The binder covers a patch on a sulfurtransferase from Cytophagales, where helices and loops bring exposed hydrophobic side chains together with several charged ones. It is a nanobody of 116 residues, numbered sequentially along its chain rather than by an antibody scheme.

The target sequence, possibly one domain of the protein, is: MSTHTYTDITLPELEELRNQPHTAIVDVRDEWEFDEFNIGGLNIPLPDIRARKAEILPYQTLIVICTNGVRSRVAAKDLRRQAEFQDQTIYHLHGGIIEAVD

The nanobody starts as: EVQLVESGGGLVQAGGSLRLFCAASGFTVSNYAIAWLRQAPGKRREWVALITISGITLYADSVKDRFTISRDNAKNTVSLQMNSLKPEDTAIYFCARLDSDGRRLWGQGTQVTVSS

Computed backbone of the complex, before any changes:
Amino acid sequence: MSTHTYTDITLPELEELRNQPHTAIVDVRDEWEFDEFNIGGLNIPLPDIRARKAEILPYQTLIVICTNGVRSRVAAKDLRRQAEFQDQTIYHLHGGIIEAVD
Amino acid sequence: EVQLVESGGGLVQAGGSLRLFCAASGFTVSNYAIAWLRQAPGKRREWVALITISGITLYADSVKDRFTISRDNAKNTVSLQMNSLKPEDTAIYFCARLDSDGRRLWGQGTQVTVSS
Repeated sequence: MSTHTYTDITLPELEELRNQPHTAIVDVRDEWEFDEFNIGGLNIPLPDIRARKAEILPYQTLIVICTNGVRSRVAAKDLRRQAEFQDQTIYHLHGGIIEAVD
Repeated sequence: EVQLVESGGGLVQAGGSLRLFCAASGFTVSNYAIAWLRQAPGKRREWVALITISGITLYADSVKDRFTISRDNAKNTVSLQMNSLKPEDTAIYFCARLDSDGRRLWGQGTQVTVSS
């Protein structure tokens, strides 16, 4: 059984994947960041992910994003370790919305 | 003295075209993701287009295939070519620099009015 497995994706891949059935974008930025600017999806700030996991459990595929990929990588790792999320596909937007470089 | 200044707005007939410009001073535009957003009266600000640091472009469905975002590094500007304009495109258009720490730098906006 995998201990932590998620797949990094690019913005073009996110655009293709987001329209698949049972797929949700999960934006883990703070509410004020999302309200000011976002590319859609559900907004569940990183500190609230565990408390609000019921909102994303119904989806088979989760695409976890933030501004630069740092907070979203933490969220993707955390979700993969939760017993309830062992069967879902978890994608992480590498470099976030801005496509930050390493 | 870091700023963004939008220009190129105006009144245009439906079906027409406009080109908006976002001029950056105090920083190099190609080091940041730059977005265009718009706000119609009484409505929430909505994103329109994004150009990433590496130059990948992304568009809202409502403007896809009609609008084109581009970057001119020599002039330190980002532009928005708007074709096949419709009355529902009427709004104040803003450009924004998207910082990795969550901060935003906004321009003052430029009015676009599309008459039938």

All structures and outcomes here are computed, with each change judged from a predicted interface and nothing measured. Each round alters the working design, meaning the best one so far.

What happens with S54→G, which removes a CDR2 side chain at a position that hydrogen bonds to the target's E99? Predicted affinity increases, and the replacement enters the working design. Glycine bonds to E99 through its backbone, and binder I53 gains a backbone-to-backbone hydrogen bond with target I98, although binder L98 loses its contact with that residue. Glycine's flexibility may let the loop settle closer to the target.

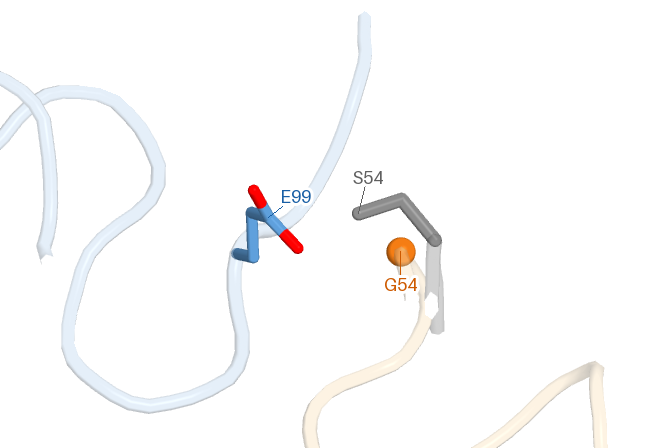
S54→G beside target E99, with the old side chain in gray, the new residue in orange and the target in blue. Throughout, dashed lines are the polar contacts of just the one model drawn; the description keeps to bonds found in a majority of the models.

How does S100→Y fare in CDR3, where the serine hydrogen bonds to target N68? Predicted affinity is about the same, so serine stays. Tyrosine bonds to N68 through the backbone and lies against target N68 and A100, while binder L98 regains target I98. The ring finds room, but apparently little to gain.

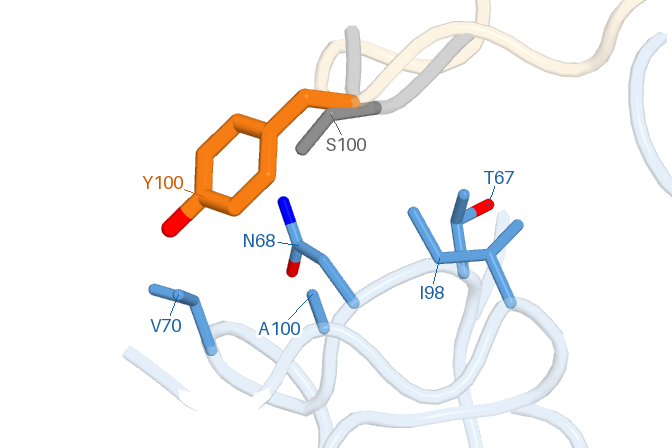
S100→Y with target T67, N68, V70, I98 and A100.

In CDR2, L50 rests against the target's F37, so what follows from L50→T? There is a large decrease in predicted affinity, and the nanobody can no longer be placed reliably. Threonine is shorter and more polar, and probably cannot cover the aromatic ring as leucine does.

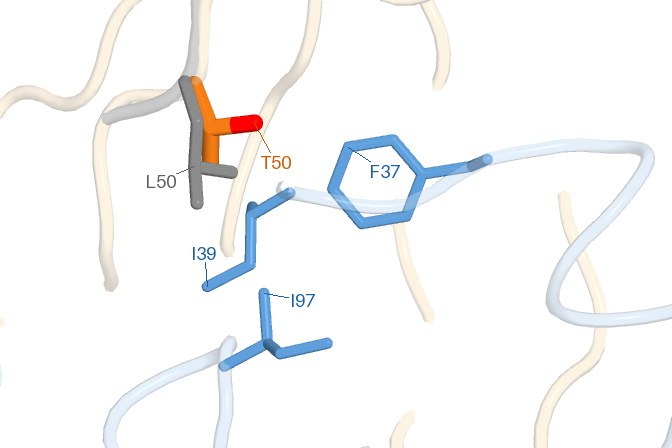
L50→T with target F37, I39 and I97.

What does R103→P do at a CDR3 position that has no lasting contact with the target? Predicted affinity hardly moves, and the replacement is not kept. Proline packs against target E36 and F37, but neighboring binder R104 stops packing against E36 and moves away from the like charge of target R29. The gains and losses may cancel.

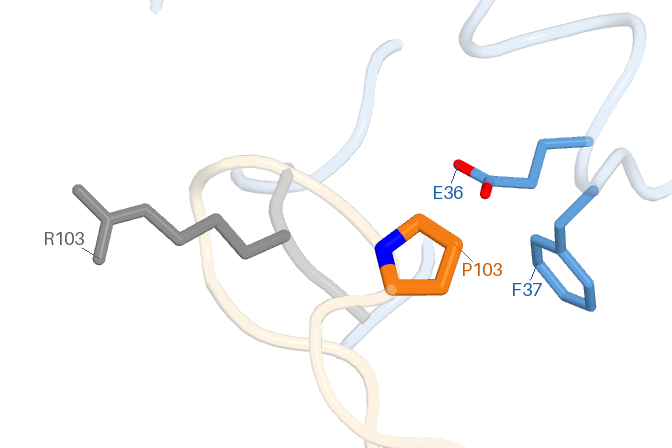
R103→P with target E36 and F37.

Binder I53 bonds to target I98 backbone to backbone, so does the isomer swap I53→L matter? It does: predicted affinity decreases. Leucine keeps the bond and also packs against I98, so the contacts do not explain the result. Isoleucine's branching close to the backbone may help shape CDR2.

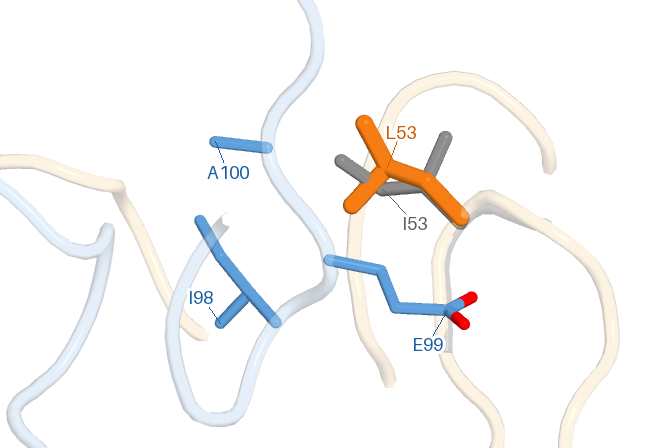
I53→L with target I98, E99 and A100.

Next door, binder T52 packs against target I98 and E99 and hydrogen bonds to E99. What comes of T52→I? Predicted affinity decreases sharply, with no dependable binding arrangement emerging. Isoleucine is branched like threonine, but it is larger and lacks the hydroxyl, so it probably crowds E99 while offering it no polar partner.

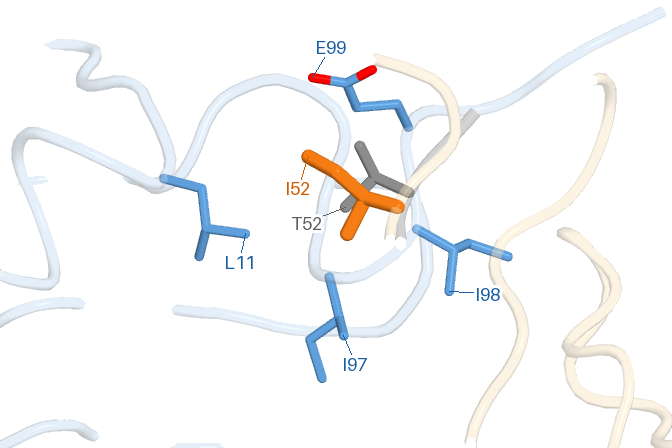
T52→I with target L11, I97, I98 and E99.

What is the effect of A33→M in CDR1, where the alanine's methyl group touches target I98? A large decrease in predicted affinity results, and the position of the nanobody becomes uncertain. The likely reason is that the surfaces meet too closely here to accommodate a long side chain.

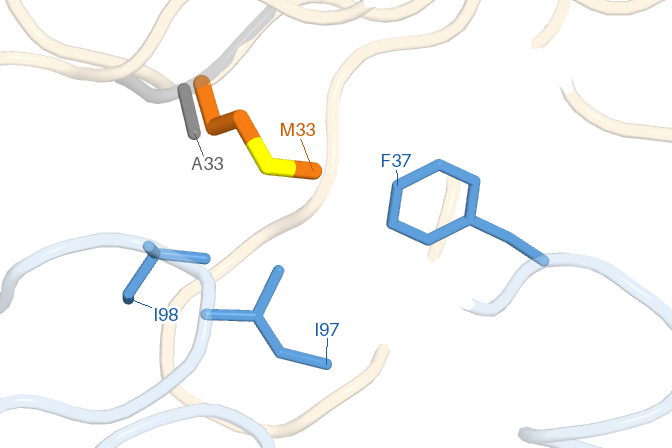
A33→M with target F37, I97 and I98.

What about T52→A, which shrinks the residue that touches target I98 and bonds to E99? Predicted affinity decreases. Alanine still touches E99 but loses both the hydrogen bond and the I98 contact, and binder L37 parts from target F37. A small residue seems to fit here without doing all of threonine's work.

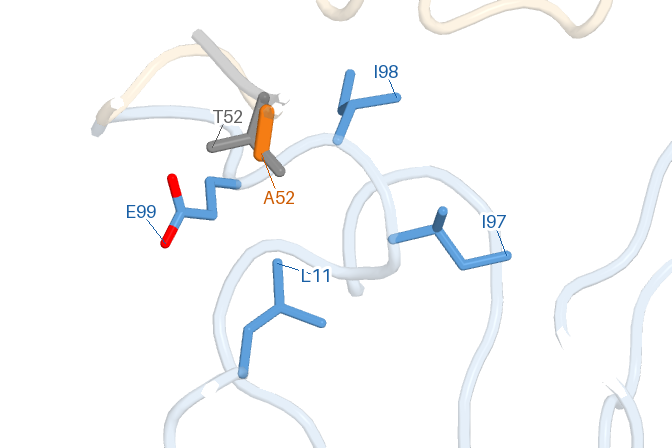
T52→A with target L11, I97, I98 and E99.

How does I53→K play out, placing a positive charge where the binder's backbone pairs with target I98, close to the acidic E99? The outcome is a decrease in predicted affinity. Lysine only grazes I98 and forms no salt bridge, and binder G54 loses its bond to E99. This again suggests that isoleucine helps hold the loop in position.

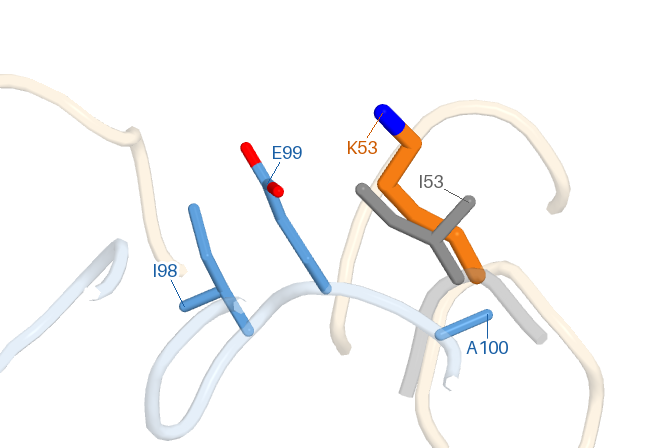
I53→K with target I98, E99 and A100.

In CDR3, L98 lies against target F37. Where does L98→F lead, with one aromatic ring offered to another? Predicted affinity decreases, even though phenylalanine touches both F37 and I98 of the target and binder S100 gains a backbone bond to target N68. The contacts give no clear reason, though the rigid ring may fit less comfortably than leucine.

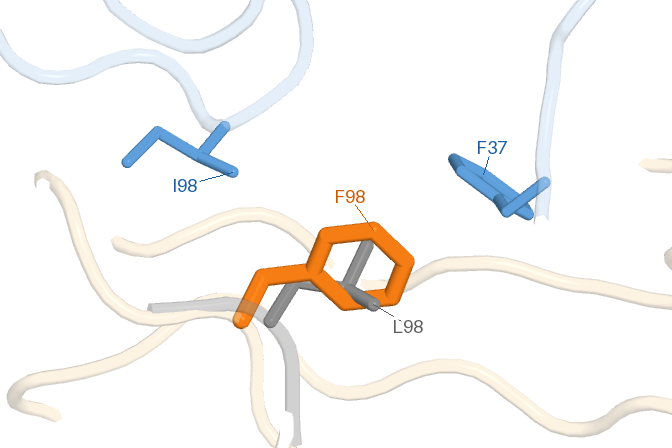
L98→F with target F37 and I98.

How does the alanine's contact with target I98 compare with what A33→L provides? With leucine, predicted affinity decreases. It reaches target I97 as well as I98, and CDR3 picks up contacts with target T67, N68 and I98. However, binder T52 and I53 both lose their hold on I98, which suggests that bulk at position 33 pushes CDR2 out of place.

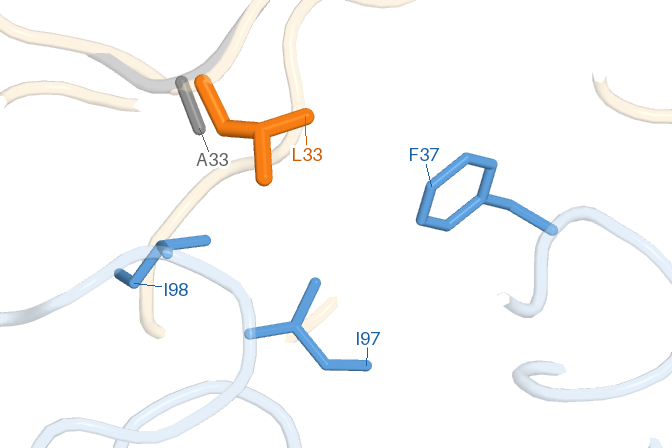
A33→L with target F37, I97 and I98.

What does T52→Y bring, exchanging the threonine that sits on target I98 and E99 for a ring that also bears a hydroxyl? It brings a steep decrease in predicted affinity, and no trustworthy model of the complex. Tyrosine probably overfills the site and holds its hydroxyl too far out to replace threonine's bond to E99.

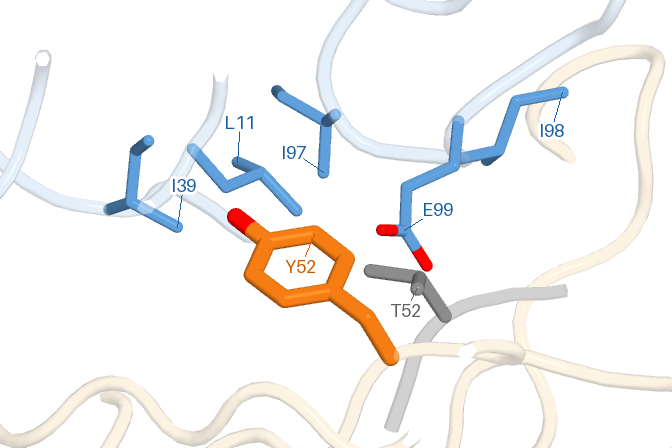
T52→Y with target L11, I39, I97, I98 and E99.

In CDR3, G102 only brushes target W32, E33 and E36. What happens with G102→K? Predicted affinity increases, and the lysine joins G54 in the working design. It forms a salt bridge with target D30 and packs along target W32, E33 and R71. Pairing with the acid and covering this surface appear to outweigh the nearby positive charge of R71, along with the loss of binder A35 and L37 contacts to target F37 and of binder W47 to target I39.

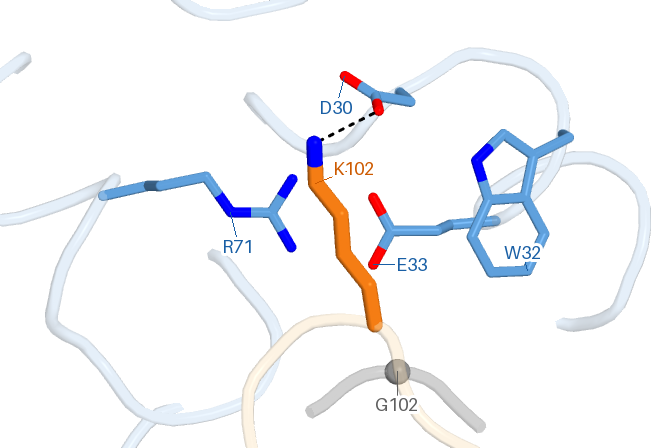
G102→K with target D30, W32, E33 and R71.

Binder I53 now packs against target I98 as well as bonding to its backbone, so how does I53→S fare? Predicted affinity decreases greatly. Serine hydrogen bonds to the backbone of target E99 but gives up both interactions with I98. Taken with leucine and lysine, this points to a need for isoleucine's particular shape as well as its hydrophobic character.

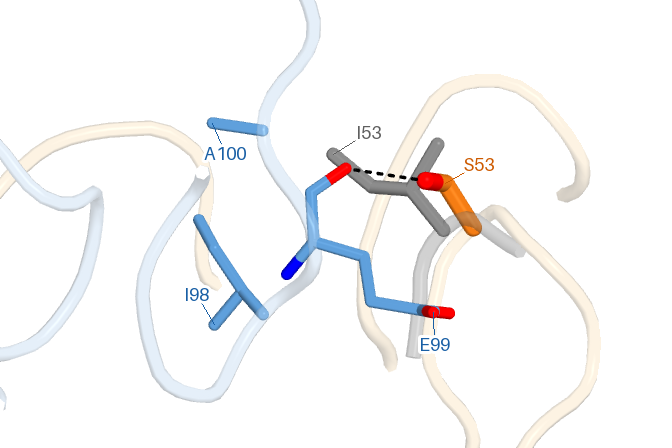
I53→S with target I98, E99 and A100.

What follows from A35→I at the end of CDR1, where alanine no longer makes a consistent contact with the target? An increase in predicted affinity follows, and the working design takes up the replacement. Isoleucine reaches target F37, and binder L37 gains contact with target E36. The larger hydrophobic side chain probably fills a gap beside the aromatic ring.

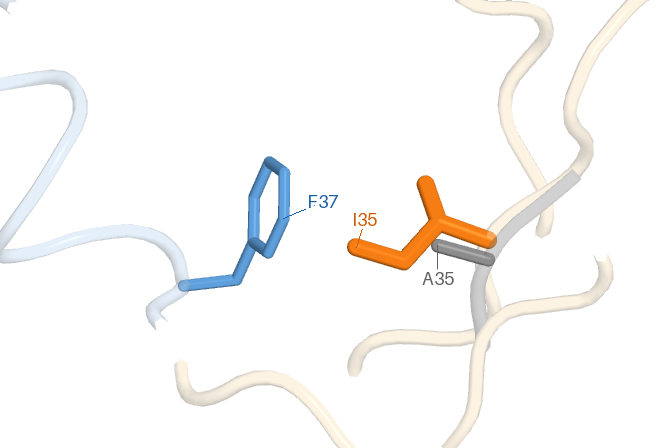
A35→I with target F37.

At this point binder S100 makes only glancing contact with target T67. Does the extra methyl group of S100→T make a difference? Predicted affinity is essentially unchanged, and serine is retained. Threonine bonds to target N68 through its backbone, as tyrosine did, so the identity of this side chain seems to matter little.

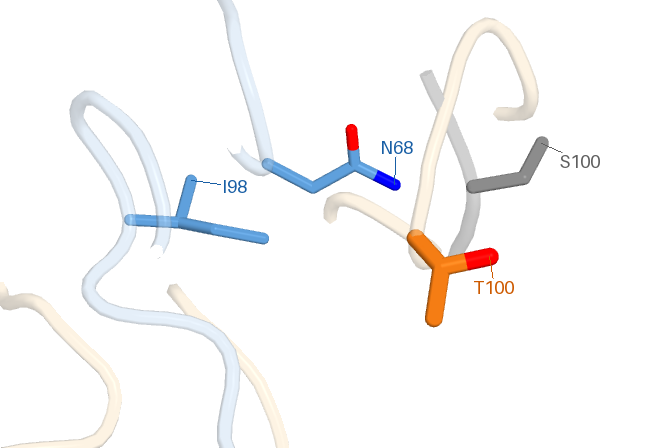
S100→T with target N68 and I98.

With K102 and I35 in place, binder T52 still touches target I98 and E99 and bonds to E99, so what does T52→A do in this setting? Predicted affinity decreases once more. Alanine keeps both packing contacts, and binder G55 and I56 gain backbone bonds to E99, but threonine's hydrogen bond is gone, as is the salt bridge from binder D101 to target R71. The hydroxyl is missing in every replacement tried at position 52, which suggests that it matters alongside size.

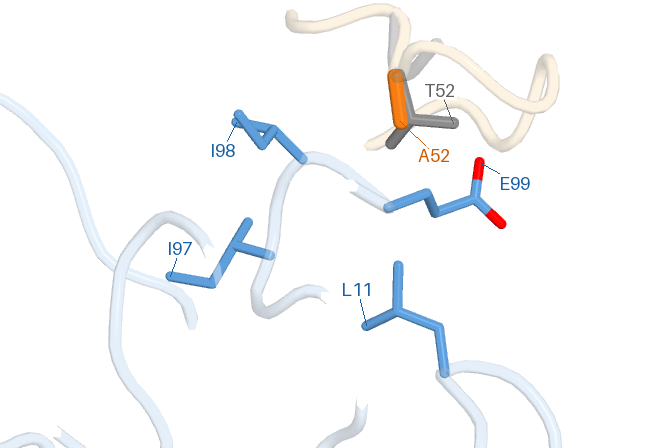
T52→A with target L11, I97, I98 and E99.

The best design overall carries S54→G + G102→K + A35→I. It shows a large increase in predicted affinity over the start, and its interface is modelled with confidence.

Its sequence is: EVQLVESGGGLVQAGGSLRLFCAASGFTVSNYAIIWLRQAPGKRREWVALITIGGITLYADSVKDRFTISRDNAKNTVSLQMNSLKPEDTAIYFCARLDSDKRRLWGQGTQVTVSS

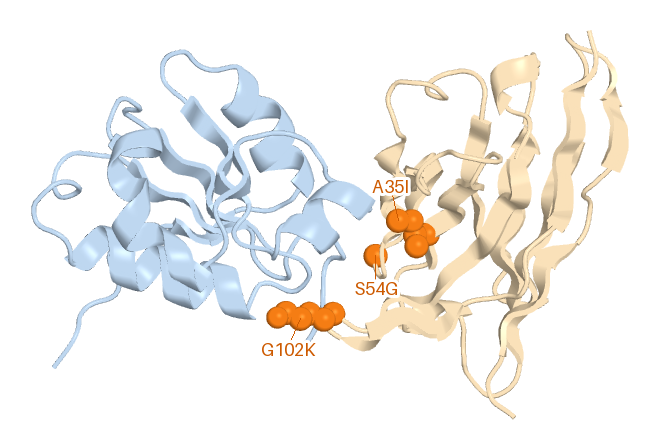
The whole final complex, with the target in pale blue, the binder in pale orange and the side chains that differ from the start as orange spheres.

For this target, the predictions favor a close hydrophobic fit around F37, supplied by binder I35, W47, L50 and L98. At target I98 and E99 they favor a small residue at binder position 33, threonine at 52 for its compact hydroxyl, isoleucine at 53, and glycine at 54, with the backbones of those last two making hydrogen bonds. Binder I56 extends this patch to target L11 and P12.

Around that core, the predictions favor complementary charges, particularly a lysine at binder position 102 that reaches target D30 and lies along W32. The model also pairs binder R44 with target D35, binder R45 and R104 with target E36, and binder D101 with target R71, though no round replaces those residues. Binder positions 100 and 103 tolerate the replacements tried without benefiting from them.

The predictions weigh against added bulk at binder positions 33 and 52, loss of the hydroxyl at 52, a short polar residue at 50, phenylalanine at 98, and leucine, lysine or serine at 53. Extra contacts alone do not ensure higher predicted affinity here: the favored side chains appear to fill a gap or meet an opposite charge while leaving CDR2 seated against target I98 and E99.